An aspartate on a helix of the target, a bacterial HTH asnC-type domain-containing protein, sits beside a hydrophobic patch and hydrogen-bonds to the backbone of a 64-residue minibinder. All structures and shifts in binding described here come from computation, not experiment.

Target sequence: MTPLDDTDRELIALLRDDGRATVAALAARLKVARGTVQNRMARLQREGVIVGYTVRLKPQIEAHRIRALMNIAVDGNGGDAVLKALRGHPHVTALYTTNGRWDIVAELQAESLEAFDRVLSAIRLISGIASSETSLLLSIHKL

Starting binder: SMKEELRRALRRALRVGLYNEAAPALLAVLDKLSEEQAKAIAKDAEEYTREQERARGGGPAISQ

Folding the sequences together gives this model.
């Protein structure tokens, strides 16, 4: 994998802000030729640095979705097994190790109350979890 | 209010053994939900609870 240079990092930052920015606009902002932008984008995609694009929706459109963060403390050396089990859950949308009183943070997203309850119940049954705390994500103040 | 409708739906579901993990979590933050969120979740919970009551009865459940 080729290391990212300053132009790559600026290009990625511009695309994070507007994934539909034109090659011409990107080239103008980066002060490089359009061909340079095209080549950099193609390389970043080919090398898997850019894995894809998505959309952000207004929170009101997704009001039915239930989003939560779960903090998890693991027993002894159980962390790898817990991470493996959580990685396989379709409603776990992000998974992190962390420091402090908690060992693992999981982001949960469910399209229905039944799906949310099923995820919480399944996580309660994972061996190696010493304790957990679920915080519902109510309002979005910054995306 | 939609929040009171949600409260009733969640408590009804709990009485029949549904949502044992999710319902307490939602009840704890009920006053912080938007009306739109409460409405959407309440509708979901009422529909599912009715379906589960019908399945347990071995025949058609009374619609609510």
């Amino acid at each position: 994998m080729t290391p990212l240079d300053d132009t790559d990092r600026e290009l990625i930052a511009l695309l994070r802000d507007d994934g539909r920015a034109t090659v011409a606009a990107l080239a103008a902002r980066l002060k490089v030729a359009r061909g340079t932008v095209q080549n950099r984008m193609a390389r970043l995609q080919r090398e898997g640095v850019i894995v894809g694009y998505t959309v952000r929706l207004k929170p009101q459109i997704e009001a039915h979705r239930i989003r939560a963060l779960m903090n998890i403390a693991v027993d002894g050396n159980g962390g790898d097994a817990v991470l493996k089990a959580l990685r396989g859950h379709p409603h776990v949308t992000a998974l992190y190790t962390t420091n402090g009183r908690w060992d693992i943070v999981a982001e949960l997203q469910a399209e229905s109350l039944e799906a949310f309850d099923r995820v919480l119940s399944a996580i309660r049954l994972i061996s190696g979890i010493a304790s957990s705390e679920t915080s519902l994500l109510l309002s979005i103040h910054k995306l | 209010s939609m929040k009171e409708e949600l409260r009733r739906a969640l408590r009804r579901a709990l009485r029949v053994g549904l949502y044992n993990e999710a319902a307490p979590a939602l009840l704890a933050v009920l006053d912080k939900l938007s009306e739109e969120q409460a409405k959407a979740i309440a509708k979901d919970a009422e529909e599912y609870t009715r379906e589960q009551e019908r399945a347990r009865g071995g025949g058609p459940a009374i619609s609510q």

That aspartate, target D117, meets binder N20, E21 and A22, where a loop runs into helix 2. The patch includes target L113, F116, L136 and L138. Substitutions are always in the binder, and each mutant is compared with the reference, the best design so far.

## Mutant 1

L26P/I41L/D44M is predicted to bind more weakly than the start. In the reference, binder L26 rests on target L113 and L136, I41 grazes target I66 and L113, and D44 hydrogen-bonds to the L113 backbone. The mutant has no reliable pose. Proline may distort helix 2, but its effect cannot be separated from the others.

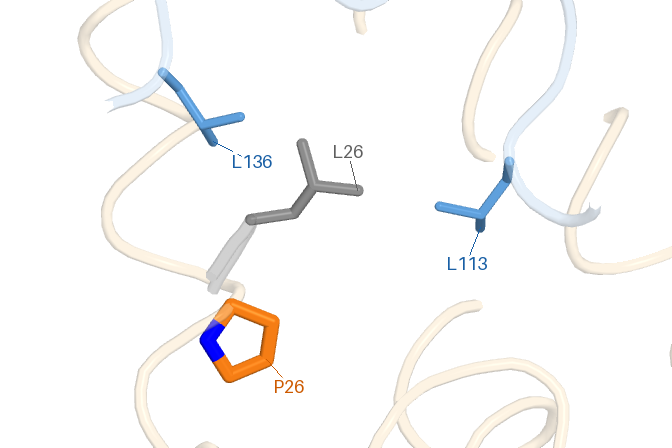
L26P overlaid on the reference pose near target L113 and L136, with the old side chain gray, the new one orange and target residues blue. Only one of the repeated predictions is pictured each time, with dashes for its possible hydrogen bonds; the text counts only contacts that most of the models share.

## Mutant 2

Weaker binding is also predicted for L33Y/Q37F/Y48K. Binder L33 originally brushes target L138, Q37 hydrogen-bonds to that residue's backbone, and Y48 lies against target E114. Phenylalanine lacks glutamine's polar amide, one possible cost, though the new contacts are uncertain.

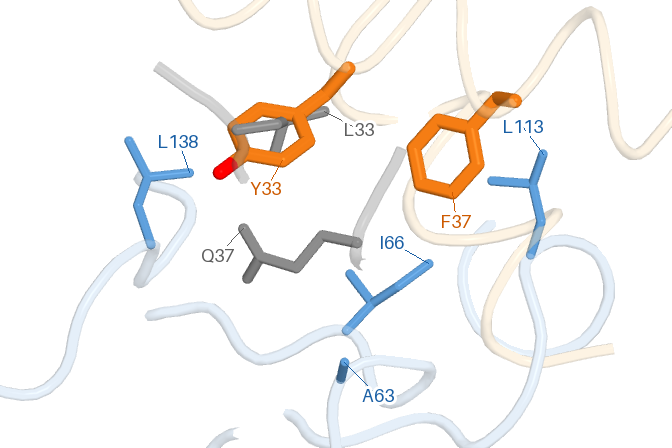
Q37F and L33Y overlaid on the reference pose, with target A63, I66, L113 and L138.

## Mutant 3

A22L is predicted to bind more weakly. The alanine tucks against target L113, F116 and D117 while its backbone bonds to D117. Leucine yields no dependable placement, which suggests little spare room here.

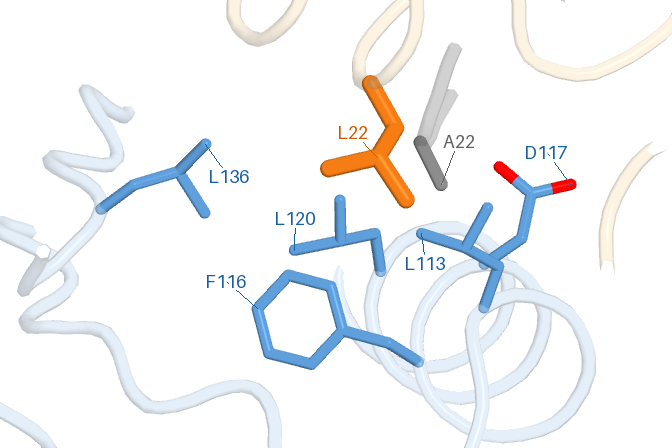
A22L among target L113, F116, D117 and L120.

## Mutant 4

Y19E lowers predicted affinity. The tyrosine covers target L113, E114 and D117, whereas the mutant cannot be placed with confidence. Glutamate probably suffers from bringing negative charge near acidic residues while offering L113 less nonpolar surface.

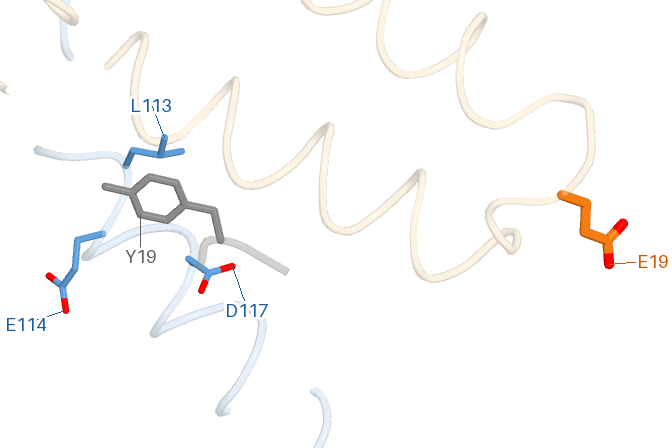
Y19E superimposed on the reference pose beside target L113, E114 and D117.

## Mutant 5

I41W is predicted to bind far more tightly. Where isoleucine only skims target I66 and L113, tryptophan packs against both and against H64, and hydrogen-bonds to the target backbone at A63 and H64. The large indole, with its ring NH, appears to fill space that isoleucine leaves open. Binder L33 also settles onto target L138, and binder D44 onto target L113. This mutant becomes the reference.

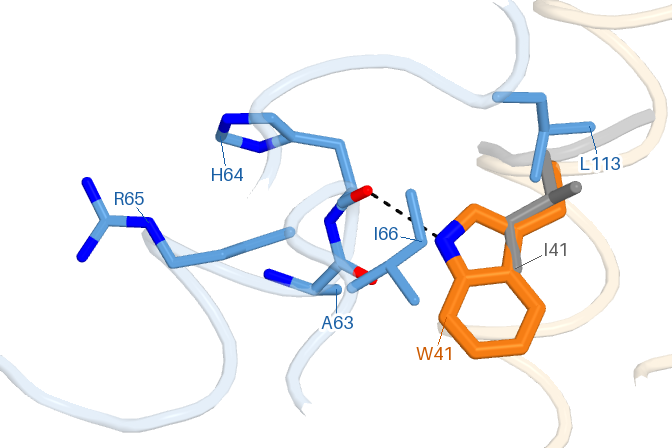
I41W with target A63, H64, I66 and L113.

## Mutant 6

With L33R, predicted binding is much weaker. The leucine now leans on target L138, and a charged side chain is plausibly a poor partner for that nonpolar surface. No trustworthy pose shows where arginine would go.

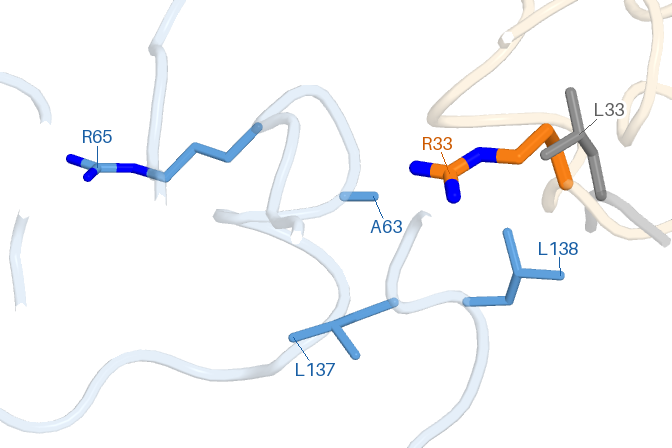
L33R near target A63, R65, L137 and L138.

## Mutant 7

E21F is predicted to bind far more weakly. The glutamate forms a salt bridge with target R124, lies along L120 and S121, and bonds through its backbone to D117. The mutant's position is unresolved, but phenylalanine cannot pair with arginine's charge in the same way, a likely reason for the drop.

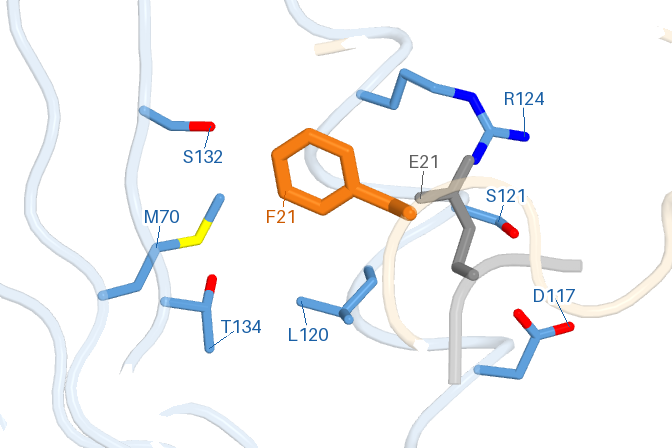
E21F with target D117, L120, S121 and R124.

## Mutant 8

L10R/E21Y/Y48N brings a large fall in predicted affinity. Binder L10, in helix 1, only just reaches target L113, while E21 pairs with target R124 and Y48 meets target E114. No clear pose emerges. Losing the salt bridge would fit the E21F result, although the other substitutions may contribute.

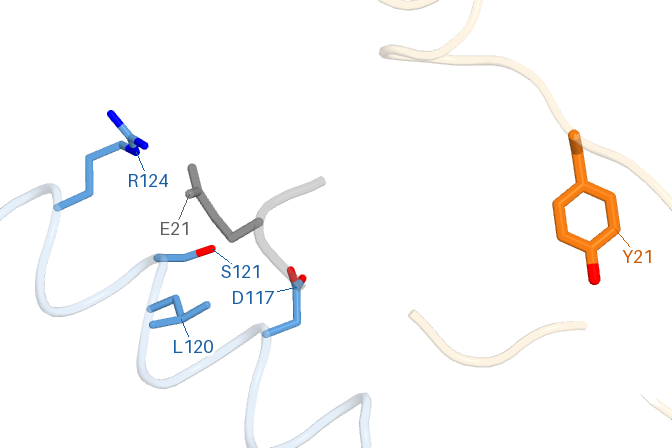
E21Y laid over the reference pose, with target D117, L120, S121 and R124.

## Mutant 9

A22T is predicted to bind more weakly. Threonine keeps alanine's contacts with target F116 and D117 and adds hydrogen bonds to the D117 side chain and backbone. Binder V29, however, loses target L136. The extra bulk may nudge helix 2 enough to outweigh the added bonds, consistent with A22L.

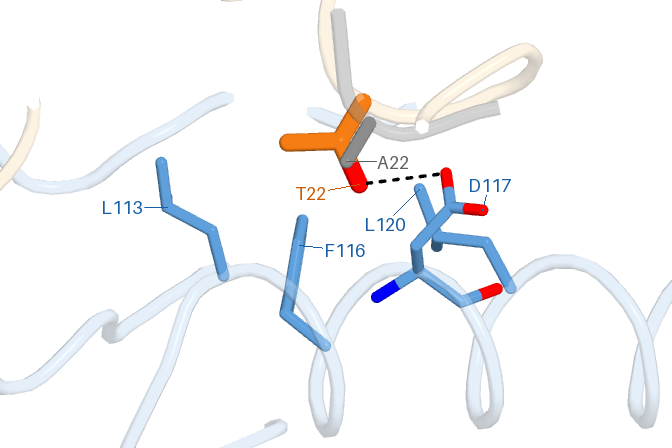
A22T beside target L113, F116, D117 and L120.

## Mutant 10

Much weaker binding is expected from Q37Y. Glutamine hydrogen-bonds to the backbone of target L138, and the tyrosine mutant finds no convincing placement. A rigid ring probably cannot reproduce the amide's geometry, even with a hydroxyl at its tip.

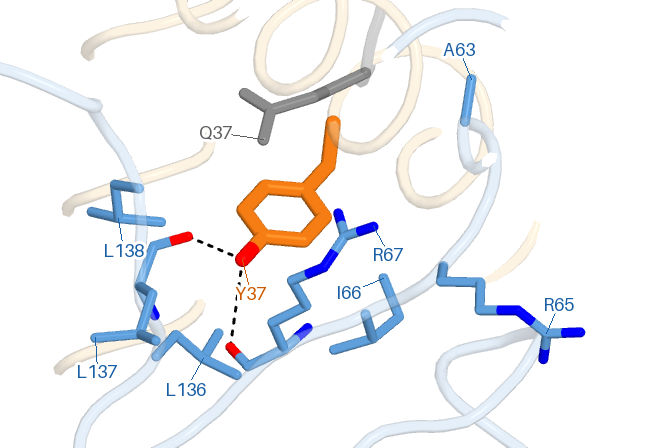
Q37Y near target A63, I66, L137 and L138.

## Mutant 11

E21G/V29M/K32I is predicted to bind far more weakly. In the reference, binder E21 pairs with target R124, V29 touches target L136 and L138, and K32 lies on L138. Glycine removes the charge and may loosen the loop, but with no reliable pose and several substitutions, the cause stays open.

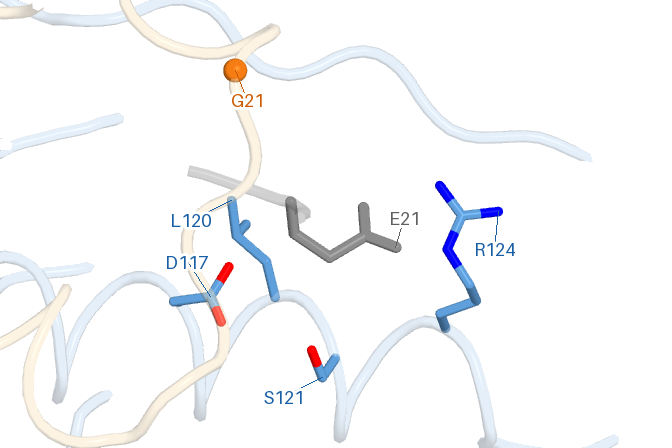
E21G overlaid on the reference pose near target D117, L120, S121 and R124.

## Mutant 12

Predicted binding weakens sharply with A22H/E36L/W41V. The mutant replaces the alanine beside target F116 and D117, the glutamate against target Q60, and the tryptophan on target H64, I66 and L113. Its own contacts are uncertain. Crowding at binder position 22 and a gap at 41 would both fit earlier results.

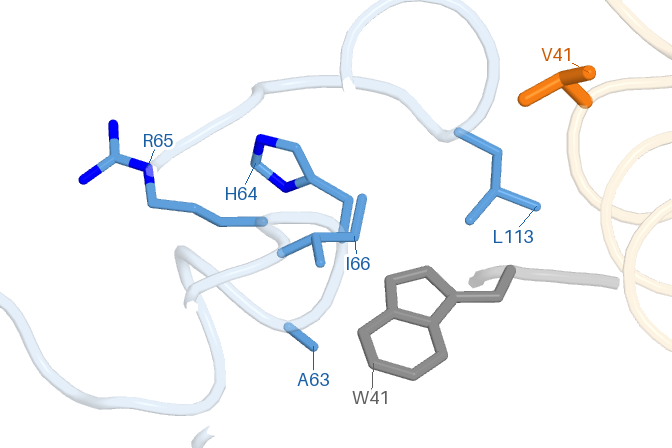
W41V superimposed on the reference pose, with target A63, H64, I66 and L113.

## Mutant 13

L30I is predicted to bind more tightly. Neither side chain at this helix 2 position keeps a lasting contact with the target. Binder L26 trades target L136 for F116, Y19 loses target D117, and L33 eases away from target L138. These shifts do not readily explain the gain. L30I joins I41W in the reference.

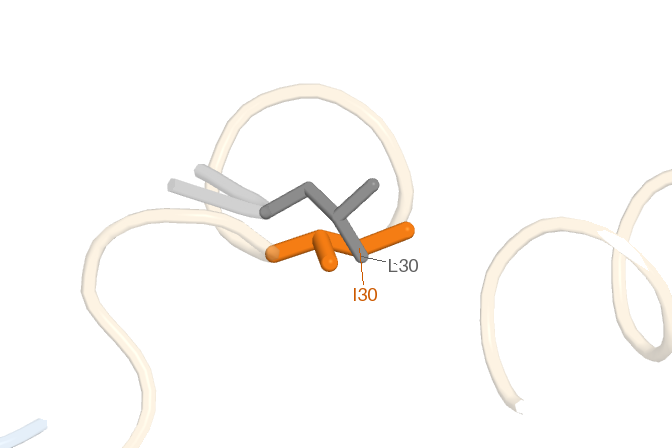
L30I, with no target residue near enough to draw.

## Mutant 14

Tighter binding is predicted for Y19L/A25L/L33M. Binder L19 keeps tyrosine's contact with target L113 and exchanges E114 for D117. Binder L25 reaches target F116, T134 and L136, where alanine hardly met L136, and M33 closes onto target L138. Fuller coverage of the hydrophobic patch is a reasonable explanation, though no single substitution can take the credit.

Elsewhere, binder L26 returns from target F116 to L136, Q37 gains packing on target L138 as K32 loses it, and W41 again bonds to the target H64 backbone. All three substitutions pass into the reference.

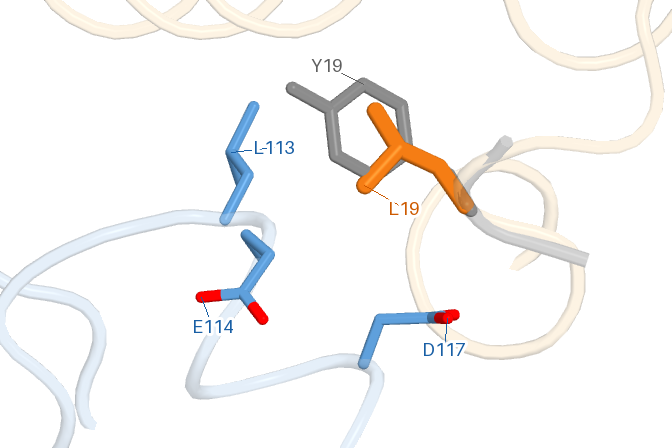
Y19L beside target L113, E114 and D117.

## Mutant 15

D44I is predicted to bind far more weakly. The aspartate sits against target S112 and L113 and hydrogen-bonds to the L113 backbone at the start of a helix, where exposed NH groups generally suit a carboxylate. Isoleucine's side chain cannot accept such a bond, which may explain the loss, though its pose is undetermined.

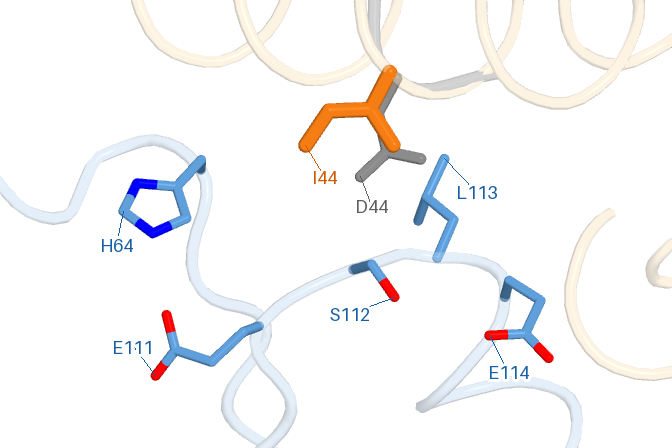
D44I laid over the reference pose, with target H64, S112, L113 and E114.

## Mutant 16

Q37K greatly reduces predicted affinity. Glutamine both packs against target L138 and bonds to its backbone, while lysine gives no dependable pose. Taken with the aromatic replacements, this suggests the site prefers a neutral amide that can donate and accept hydrogen bonds.

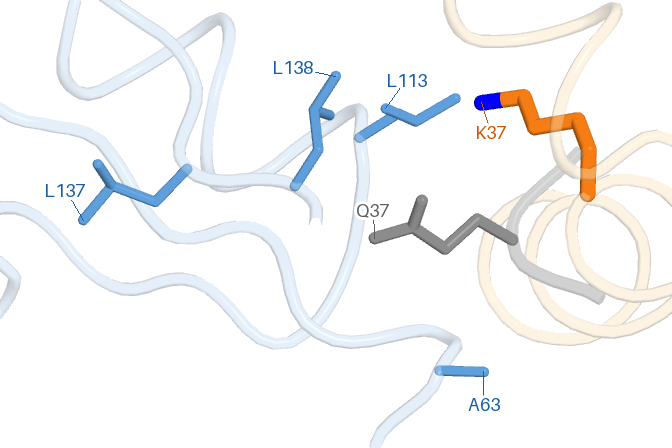
Q37K overlaid on the reference pose near target A63, L113, L137 and L138.

## The resulting design

The best of the series is mutant 14, which carries Y19L/A25L/L30I/L33M/I41W. It is predicted to bind far more tightly than the start, and its interface is modelled with confidence.

Final binder: SMKEELRRALRRALRVGLLNEAAPLLLAVIDKMSEEQAKAWAKDAEEYTREQERARGGGPAISQ

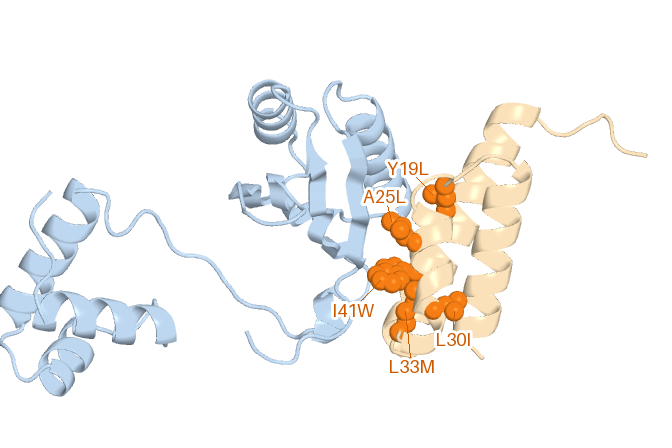
The whole final complex, with the target pale blue, the binder pale orange and side chains that differ from the start as orange spheres.

## What this target wants

The predictions favor a binder whose backbone at positions 20 to 22 meets target D117, with a small alanine at 22. They also favor specific polar partners: glutamate at 21 for target R124, glutamine at 37 for the target L138 backbone, and aspartate at 44 for the target L113 backbone.

Around these, they favor hydrophobic coverage, most clearly tryptophan at 41 against target H64 and I66. Binder leucines at 19, 25 and 26 cover target L113, F116 and L136, while V29 and M33 cover target L138. Binder L19, L25 and M33 are supported only as a group, and I30 appears to help indirectly.

The predictions argue against extra bulk at binder position 22, even when it adds hydrogen bonds, against an acid at 19 or arginine at 33, and against giving up the polar side chains at 21, 37 and 44.